# Fitting a minibinder to a FabA-like protein

The surface this binder covers includes the exposed edge of a β-sheet, a neighbouring helix and a loop rich in rings. It belongs to a FabA-like domain-containing protein from Methylomagnum ishizawai. The binder, a 73-residue miniprotein, lays a strand along the sheet edge and its second helix across the target's helix.

Target sequence: MEFTIPQQHPALAGHFPGRPIVPGVVVLDEVLALLARIEPARRVSGIVSAKFTGILAPGEACRVEFEPRADGGVRFICVAAGRPIASGLLALLPP

Starting binder: GLPYEYEIRFLFALTSEEEALRRIEKVAPAVIEEVREALGGLFETEEEAEAYFEAQFRAYKKLIKKIVKSAFQ

A model of the two together, with the target as the first chain:
């Protein structure tokens, strides 16, 4: 699963001239949207943790991997061009 | 190590939007400092940094409302 953020995305709000970066909240919103496409019968009940370890530029493809957990949650890992961008843990309601 | 790294911790009590927002506000000062340190070289002025972080907190509050609505609707 992949996403890209266009330069004109509302949440970018001109941040930063000459150094555009995708805010972590935008990454999280896209991760949730991708998960909803994969698991439409399940509902996210929270973001347990999120760690941002790299900068994602607008227009750069970001690949998202999801790993189910024994407690019913889902881990996510975001990578762009071989660079770790973000990872975290989502809490989900039982189906 | 990486040039920046920060961690956001939300512990949702699946009881209300108010509880979720209260938790994000509790951790916000620490998150702001971690993100400021990680992104410090990207801001030309303190006003620019403050505007960025204020926008980020509004976006996080909006995301929390979206999650709570999904979980309880």
């Amino acid at each position: 699963m992949e996403f890209t953020i266009p330069q004109q995305h509302p949440a970018l709000a001109g941040h930063f001239p000459g150094r555009p970066i995708v805010p972590g909240v935008v990454v999280l919103d896209e991760v949730l949207a991708l998960l909803a496409r994969i698991e439409p019968a399940r509902r996210v009940s929270g973001i347990v943790s999120a760690k941002f370890t790299g900068i994602l530029a607008p227009g750069e493809a970001c690949r998202v991997e999801f790993e189910p957990r024994a407690d019913g949650g889902v881990r996510f890992i975001c990578v762009a061009a071989g660079r770790p961008i973000a990872s975290g843990l989502l809490a989900l309601l039982p189906p | 190590g990486l040039p920046y790294e920060y961690e956001i911790r939300f512990l949702f009590a699946l009881t209300s939007e108010e509880e979720a927002l209260r938790r994000i506000e509790k951790v916000a000062p620490a998150v702001i400092e971690e993100v400021r340190e990680a992104l410090g070289g990207l801001f030309e002025t303190e006003e620019e940094a403050e505007a960025y972080f204020e926008a980020q907190f509004r976006a996080y509050k909006k995301l929390i409302k979206k999650i709570v609505k999904s979980a309880f609707q």

All structures and outcomes here are computed, with the effects of swaps inferred from modelled complexes and never measured. Each round changes the binder and compares it with the baseline, the best design so far.

## The rim and the helix contacts

Round 1. Suppose Tyr4 goes to Arg, Arg9 to His and Glu48 to Val. Would that be an upgrade for binding?

Prediction: No, more of a wash, so the baseline stays. Tyr4 rests on the target's Gly54 and Ile55, whereas Arg4 finds no steady partner. Position 9 shifts its light touch from target Val48 to Ser49, and position 48 from target Phe16 and Pro17 to Gly14 and His15. These peripheral contacts seem to matter little.

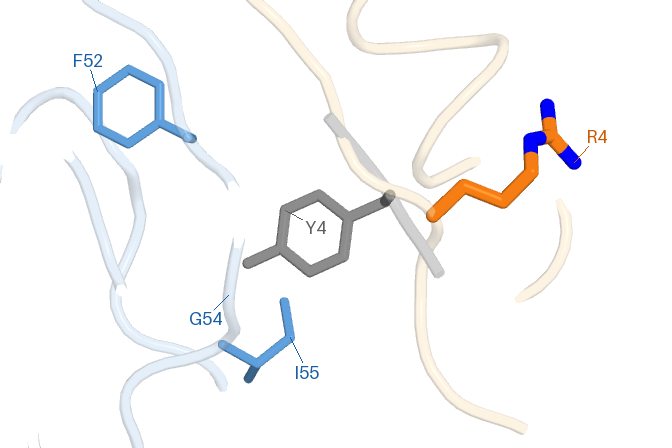
Tyr4 to Arg near target Gly54 and Ile55, with the old side chain gray, the new one orange and target residues blue. Here and below, any dashes link polar atoms that lie close in one sampled model; some don't hold up in repeat predictions, and the text doesn't count them.

Round 2. Is there any binding penalty from Ile67 to Val with Ala71 to Ser?

Prediction: Yes, a penalty, and the variant cannot be placed reliably. In the baseline's second helix, Ile67 nestles among target Leu32, Val44, Ser45 and Ile47, and Ala71 lies against Ser45. Valine may underfill that mostly greasy hollow, while serine adds polarity and favors a helix less than alanine.

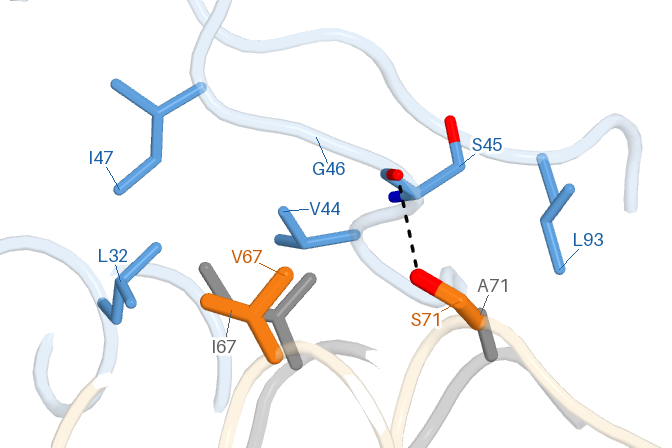
Ile67 to Val and Ala71 to Ser beside target Leu32, Val44, Ser45 and Ile47.

Round 3. Rate Tyr52 to Phe with Ala55 to Leu: helps, hurts or neutral?

Prediction: Helps, and this becomes the baseline. The binder's Phe52 keeps tyrosine's contacts with target His15 and Phe16 and adds Pro23. Leu55 brushes target Ala13 and His15, where alanine has no lasting contact. Dropping a hydroxyl and adding hydrocarbon plausibly suits this ring-lined patch, though the swaps cannot be credited separately.

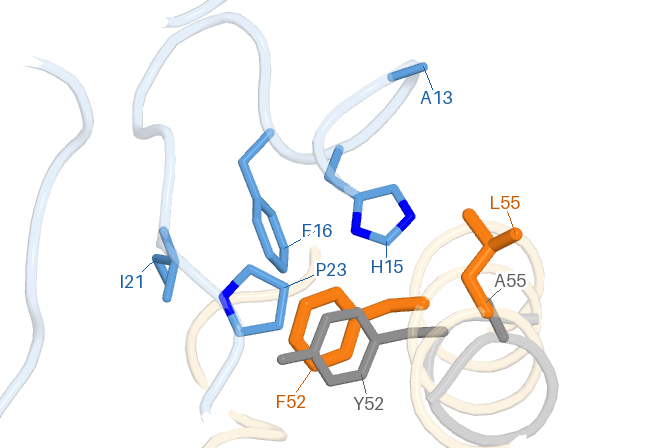
Tyr52 to Phe and Ala55 to Leu beside target Ala13, His15, Phe16 and Pro23.

## The sheet edge and the adjoining helix

Round 4. Does Ile8 to Val with Tyr60 to Phe undermine what the baseline does well?

Prediction: Yes, it undermines it, leaving the pose uncertain. Ile8, in the binder's strand, pairs its backbone with target Ala50 and leans on target Phe52. Tyr60 sits against target Val25. Removing a methyl and a hydroxyl looks conservative, and these contacts alone do not explain the loss.

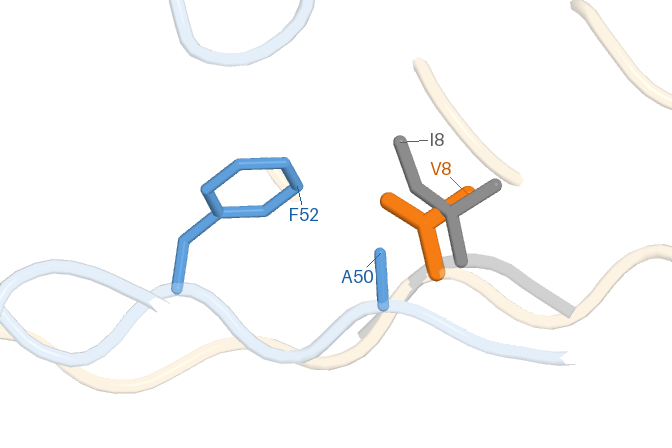
Ile8 to Val beside target Ala50 and Phe52.

Round 5. Would you expect Ala59 to Pro with Leu63 to Glu to loosen the binder's hold?

Prediction: Yes, it loosens sharply, and no dependable pose emerges. Ala59 meets target Val25, and Leu63 fits against Val25, Leu28 and Leu32. Proline probably disrupts the binder's helix, while glutamate would push a charge into a hydrophobic patch.

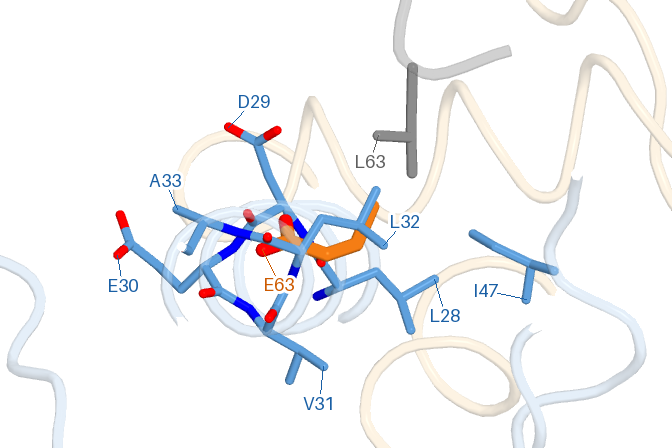
Leu63 to Glu, laid onto the earlier design's pose, near target Leu28, Asp29 and Leu32.

Round 6. What's the likely effect of Phe10 to Val with Leu39 to Met?

Prediction: Likely a loss in binding, with the placement unresolved. Phe10 covers target Ile47 and makes a backbone hydrogen bond to Val48, while Leu39, in the first helix, only grazes target Ile55. Valine suits a strand but offers much less surface than a ring. Methionine could also disturb the binder's own packing.

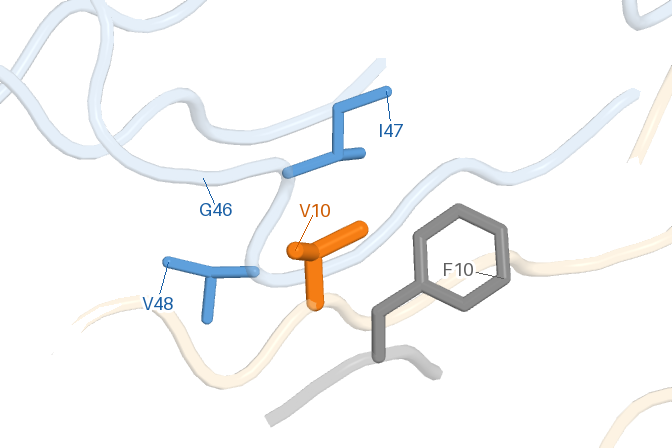
Phe10 to Val, laid onto the earlier design's pose, beside target Gly46, Ile47 and Val48.

Round 7. Suppose Leu14 becomes Phe and Ala59 becomes Thr. Is that an upgrade?

Prediction: No, a steep downgrade, without a trustworthy pose. Leu14, in a loop, skims target Ser45, and Ala59 faces Val25. Threonine is polar and branches next to the backbone, a likely mismatch for a helical site facing hydrocarbon. The bulkier Phe14 may contribute too.

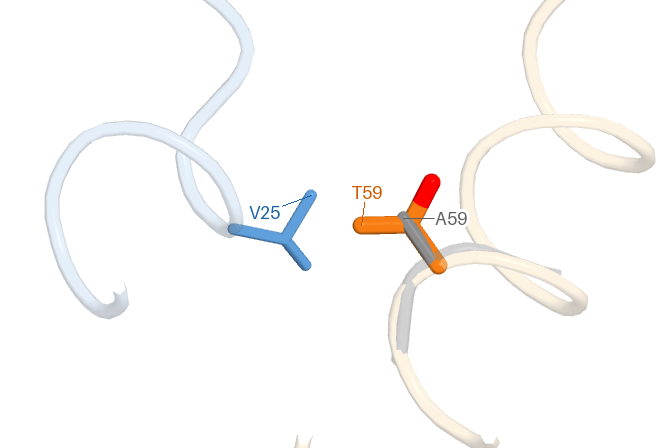
Ala59 to Thr beside target Val25.

Round 8. Any binding penalty from Ile8 to Ala with Ala71 to Ile?

Prediction: Yes, a heavy one, and the model settles on no clear arrangement. Alanine could still pair with the backbone of target Ala50, but it loses most of the side chain that meets target Phe52. Isoleucine may meanwhile crowd the spot where Ala71 touches target Ser45.

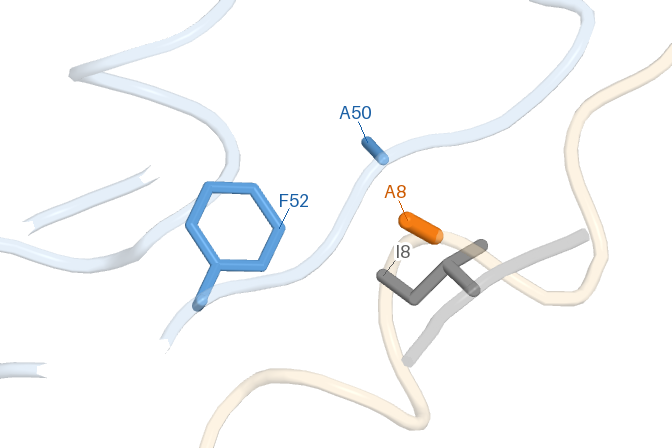
Ile8 to Ala beside target Ala50 and Phe52.

## Charges and the end of the binder's second helix

Round 9. How do Glu7 to Gln, Lys66 to Glu and Ser70 to Gln rate together: help, harm or neutral?

Prediction: They hurt badly, and the docking becomes uncertain. In the baseline, Glu7 lies against target Lys51, Lys66 forms a salt bridge with Asp29, and Ser70 lightly touches Arg43 and Val44. The swaps remove a negative charge beside a lysine and put one beside an aspartate, so poorer charge matching is a reasonable explanation.

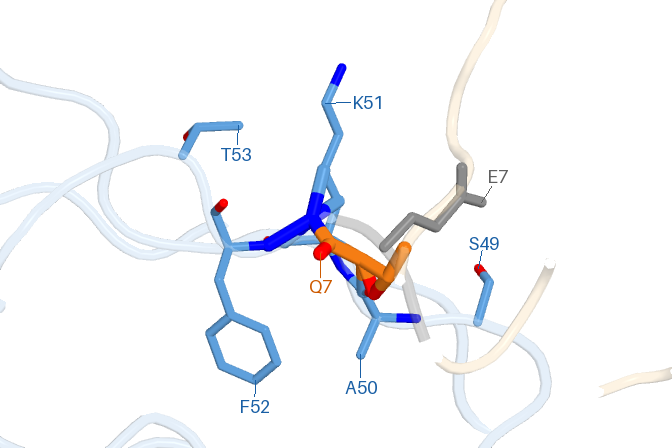
Glu7 to Gln near target Ser49 and Lys51.

Round 10. Do Glu48 to Ala, Ser70 to Val and Ala71 to Ile undermine the baseline?

Prediction: Yes, severely, with no credible pose left. Alanine shortens the side chain that Glu48 lays on target Phe16. Positions 70 and 71, near target Arg43, Val44 and Ser45, both take branched residues that fit helices less readily than alanine. Ile71 also appears in round 8, which casts suspicion on it without isolating it.

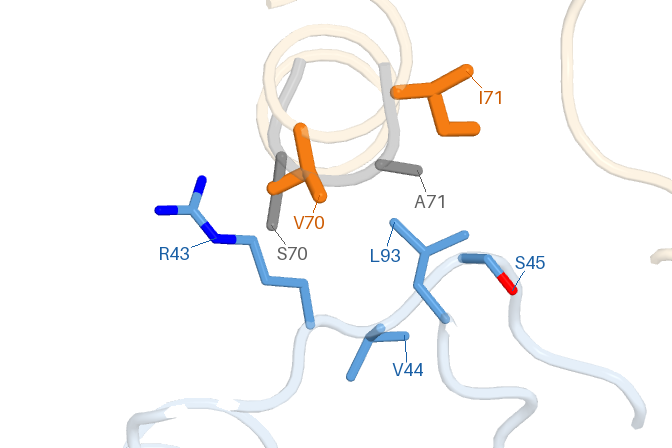
Ala71 to Ile and Ser70 to Val near target Arg43, Val44 and Ser45.

Round 11. Should Glu48 to Gln with Ala71 to Ser loosen the hold?

Prediction: Yes, it loosens, and the binder's position is in doubt. Glutamine keeps the length of Glu48, which meets target Phe16, but drops its charge. Ser71 recurs from round 2, suggesting that the spot beside target Ser45 prefers alanine even to another small residue.

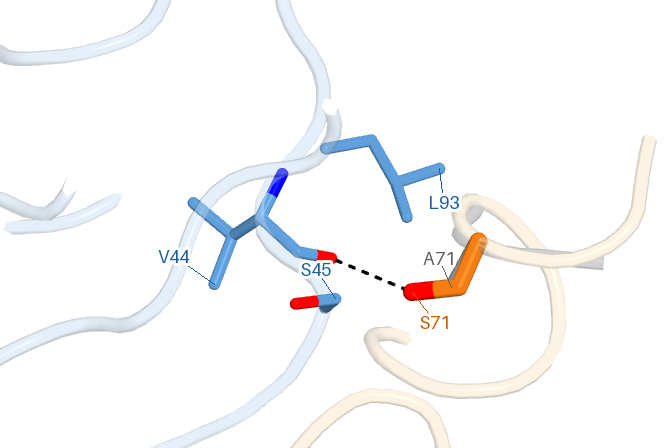
Ala71 to Ser near target Val44, Ser45 and Leu93.

Round 12. What is the likely effect of Tyr60 to His with Ala71 to Pro?

Prediction: Likely a large loss, again without a firm pose. Histidine offers target Val25 a smaller, more polar ring than tyrosine. Proline lacks the backbone hydrogen a helix needs and may distort the turn that meets target Ser45.

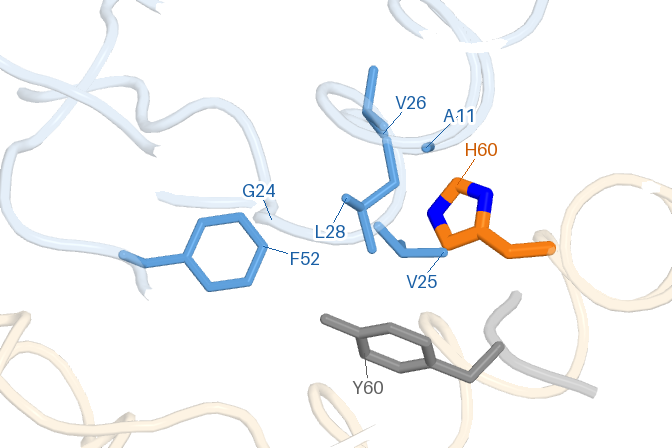
Tyr60 to His, laid onto the earlier design's pose, near target Val25, Leu28 and Phe52.

## The strand and the contacts around target Phe16

Round 13. Suppose Ile8 goes to Val, Leu11 to Gln and Phe43 to Ala. Would binding get an upgrade?

Prediction: Yes, an upgrade, and all three swaps enter the baseline. Val8 keeps the backbone bond to target Ala50 and the contact with target Phe52. Gln11 reaches target Gly46, where leucine has no steady partner, and Ala43 still touches Phe16. Elsewhere, binder Leu42 gains target Arg19, binder Phe52 gains Ile21, and Leu55 settles against Ala13.

Removing the ring at 43 may let the binder sit closer to this loop. Valine is tolerated at 8 here, which shifts suspicion for round 4 toward Tyr60 to Phe.

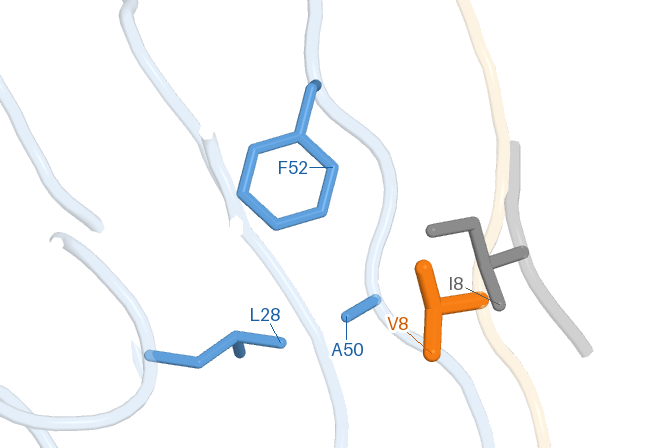
Ile8 to Val near target Leu28, Ala50 and Phe52.

Round 14. Is there a penalty for Glu5 to His, Leu42 to Glu and Ile67 to Tyr?

Prediction: Yes, a large penalty, and no convincing complex forms in the model. Histidine likely gives up Glu5's salt bridge with target Lys51. Leu42 contacts target Phe16 and Arg19, and a charged replacement would suit the ring poorly. Tyrosine may overfill Ile67's hollow between target Leu32 and Ile47.

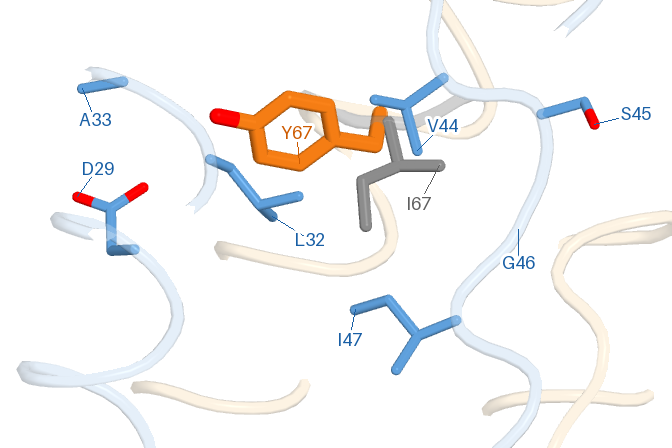
Ile67 to Tyr among target Leu32, Val44, Ser45 and Ile47.

Round 15. Rate Glu5 to Asp with the binder's Phe52 to Met: helps, hurts or neutral?

Prediction: Hurts greatly, leaving the pose undetermined. Aspartate keeps the charge but may fall short of target Lys51. Flexible methionine lacks the flat face that phenylalanine presents to target His15, Phe16 and Ile21. Shape and reach may count as much as chemical class.

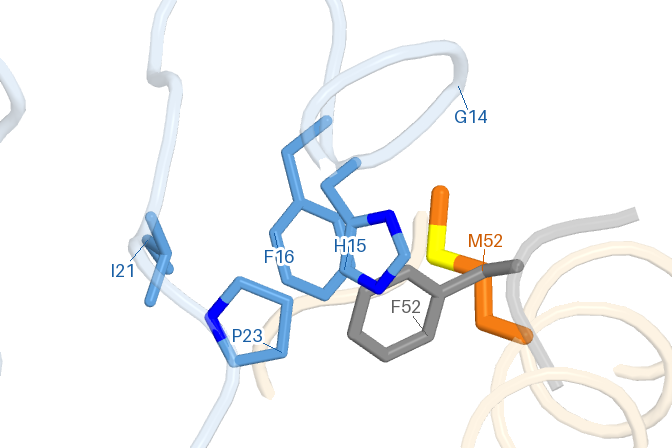
Binder Phe52 to Met near target His15, Phe16 and Ile21.

## The middle of the binder's second helix

Round 16. Does Ala59 to Leu with Ile64 to Phe undermine the baseline's strengths?

Prediction: No, it builds on them substantially and becomes the baseline. Leu59 keeps target Val25 and extends to Ala11. Phe64 just reaches target Ile47, where isoleucine makes no steady contact. Unlike proline or threonine, leucine combines a taste for helices with hydrophobic reach, although Phe64 may share the credit.

The wider interface adjusts too. Glu7 gains a hydrogen bond to target Ser49, Leu14 meets Leu93, Leu55 moves from Ala13 to Ala11, and Leu42 stops packing against Arg19.

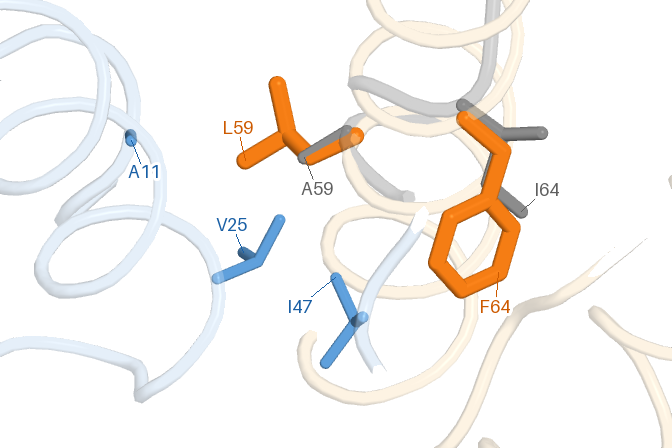
Ala59 to Leu and Ile64 to Phe near target Ala11, Val25 and Ile47.

Round 17. Would you expect Tyr4 to His, Gln56 to Asn and Lys66 to Arg to loosen the hold?

Prediction: No, the hold is about unchanged, and the baseline stands. Arg66 preserves the salt bridge to target Asp29. His4 lets go of target Ile55, and the shorter Asn56 only brushes Pro23, which Gln56 presses against. Leu59 loses target Ala11 and Leu63 loses Asp29, but new contacts may compensate: Leu2 with target Phe52 and Ile55, and Glu48 with Pro17.

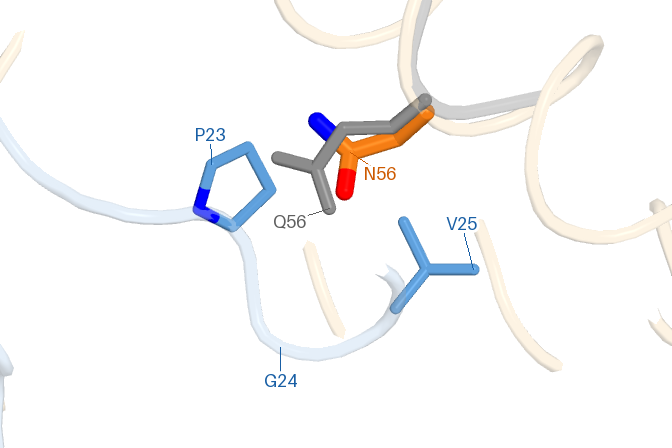
Gln56 to Asn beside target Pro23, Gly24 and Val25.

Round 18. What's the likely effect of Tyr6 to Leu with Gln56 to Pro?

Prediction: Likely a major loss. Leu6 retains tyrosine's backbone bond and contact with target Phe52, but Pro56 leaves Pro23 and merely grazes Val25. Val8 loses target Phe52, Leu14 loses Leu93, and binder Phe52 loses Ile21, while Ser70 gains a hydrogen bond to the backbone of Val44. A proline-distorted helix could explain such scattered changes, though the missing ring at 6 may matter too.

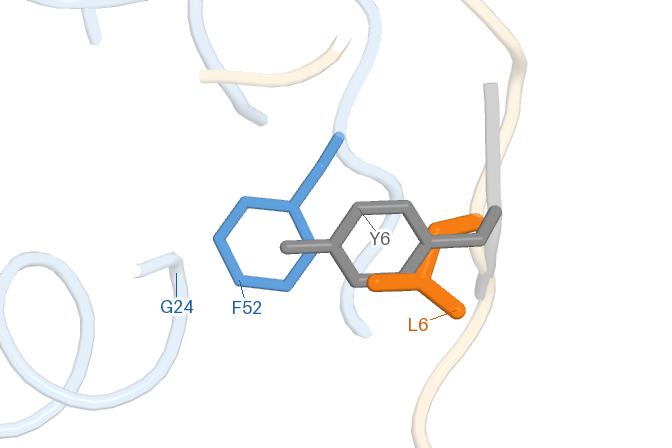
Tyr6 to Leu near target Gly24 and Phe52.

## The whole interface

The best design comes from round 16 and carries the swaps of rounds 3, 13 and 16. Its modelled interface is confident, and it is predicted to bind far better than the start.

Final binder: GLPYEYEVRFQFALTSEEEALRRIEKVAPAVIEEVREALGGLAETEEEAEAFFELQFRLYKKLFKKIVKSAFQ

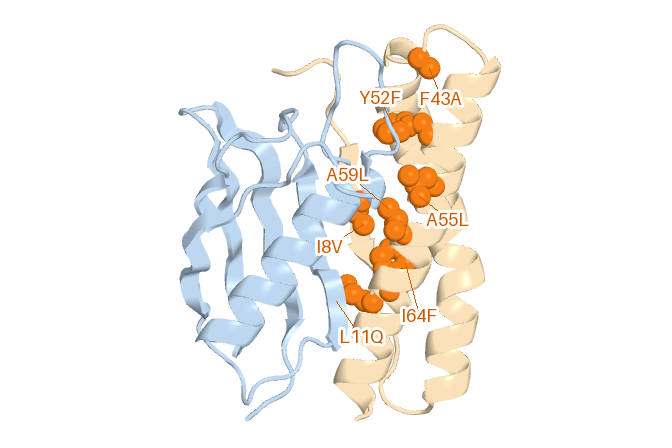
The final complex, with the target pale blue, the binder pale orange and side chains that differ from the start as orange spheres.

The predictions favor a binder strand paired with the target's sheet edge, with backbone bonds from positions 6, 8 and 10 to target Phe52, Ala50 and Ile47. The preferred side chains are aromatic at 6 and 10, with valine or isoleucine at 8.

They also favor an unbroken, hydrophobic helix face: Phe52 against target His15 and Phe16, Leu55 and Leu59 toward Ala11, Tyr60 and Leu63 on Val25, and Ile67 between Leu32 and Ile47. Tyr60 also hydrogen-bonds to the backbone of target Val25 in the final model. Alanine suits 71 and suffices at 43. Glutamate at 5 matches target Lys51, and lysine or arginine at 66 matches Asp29, while position 4 appears forgiving.

Because swaps come in groups, single preferences remain inferences. Taken together, the predictions argue against prolines in the contact helix, charges on greasy patches, an acid facing target Asp29, and resizing the snug residues at 67 and 71.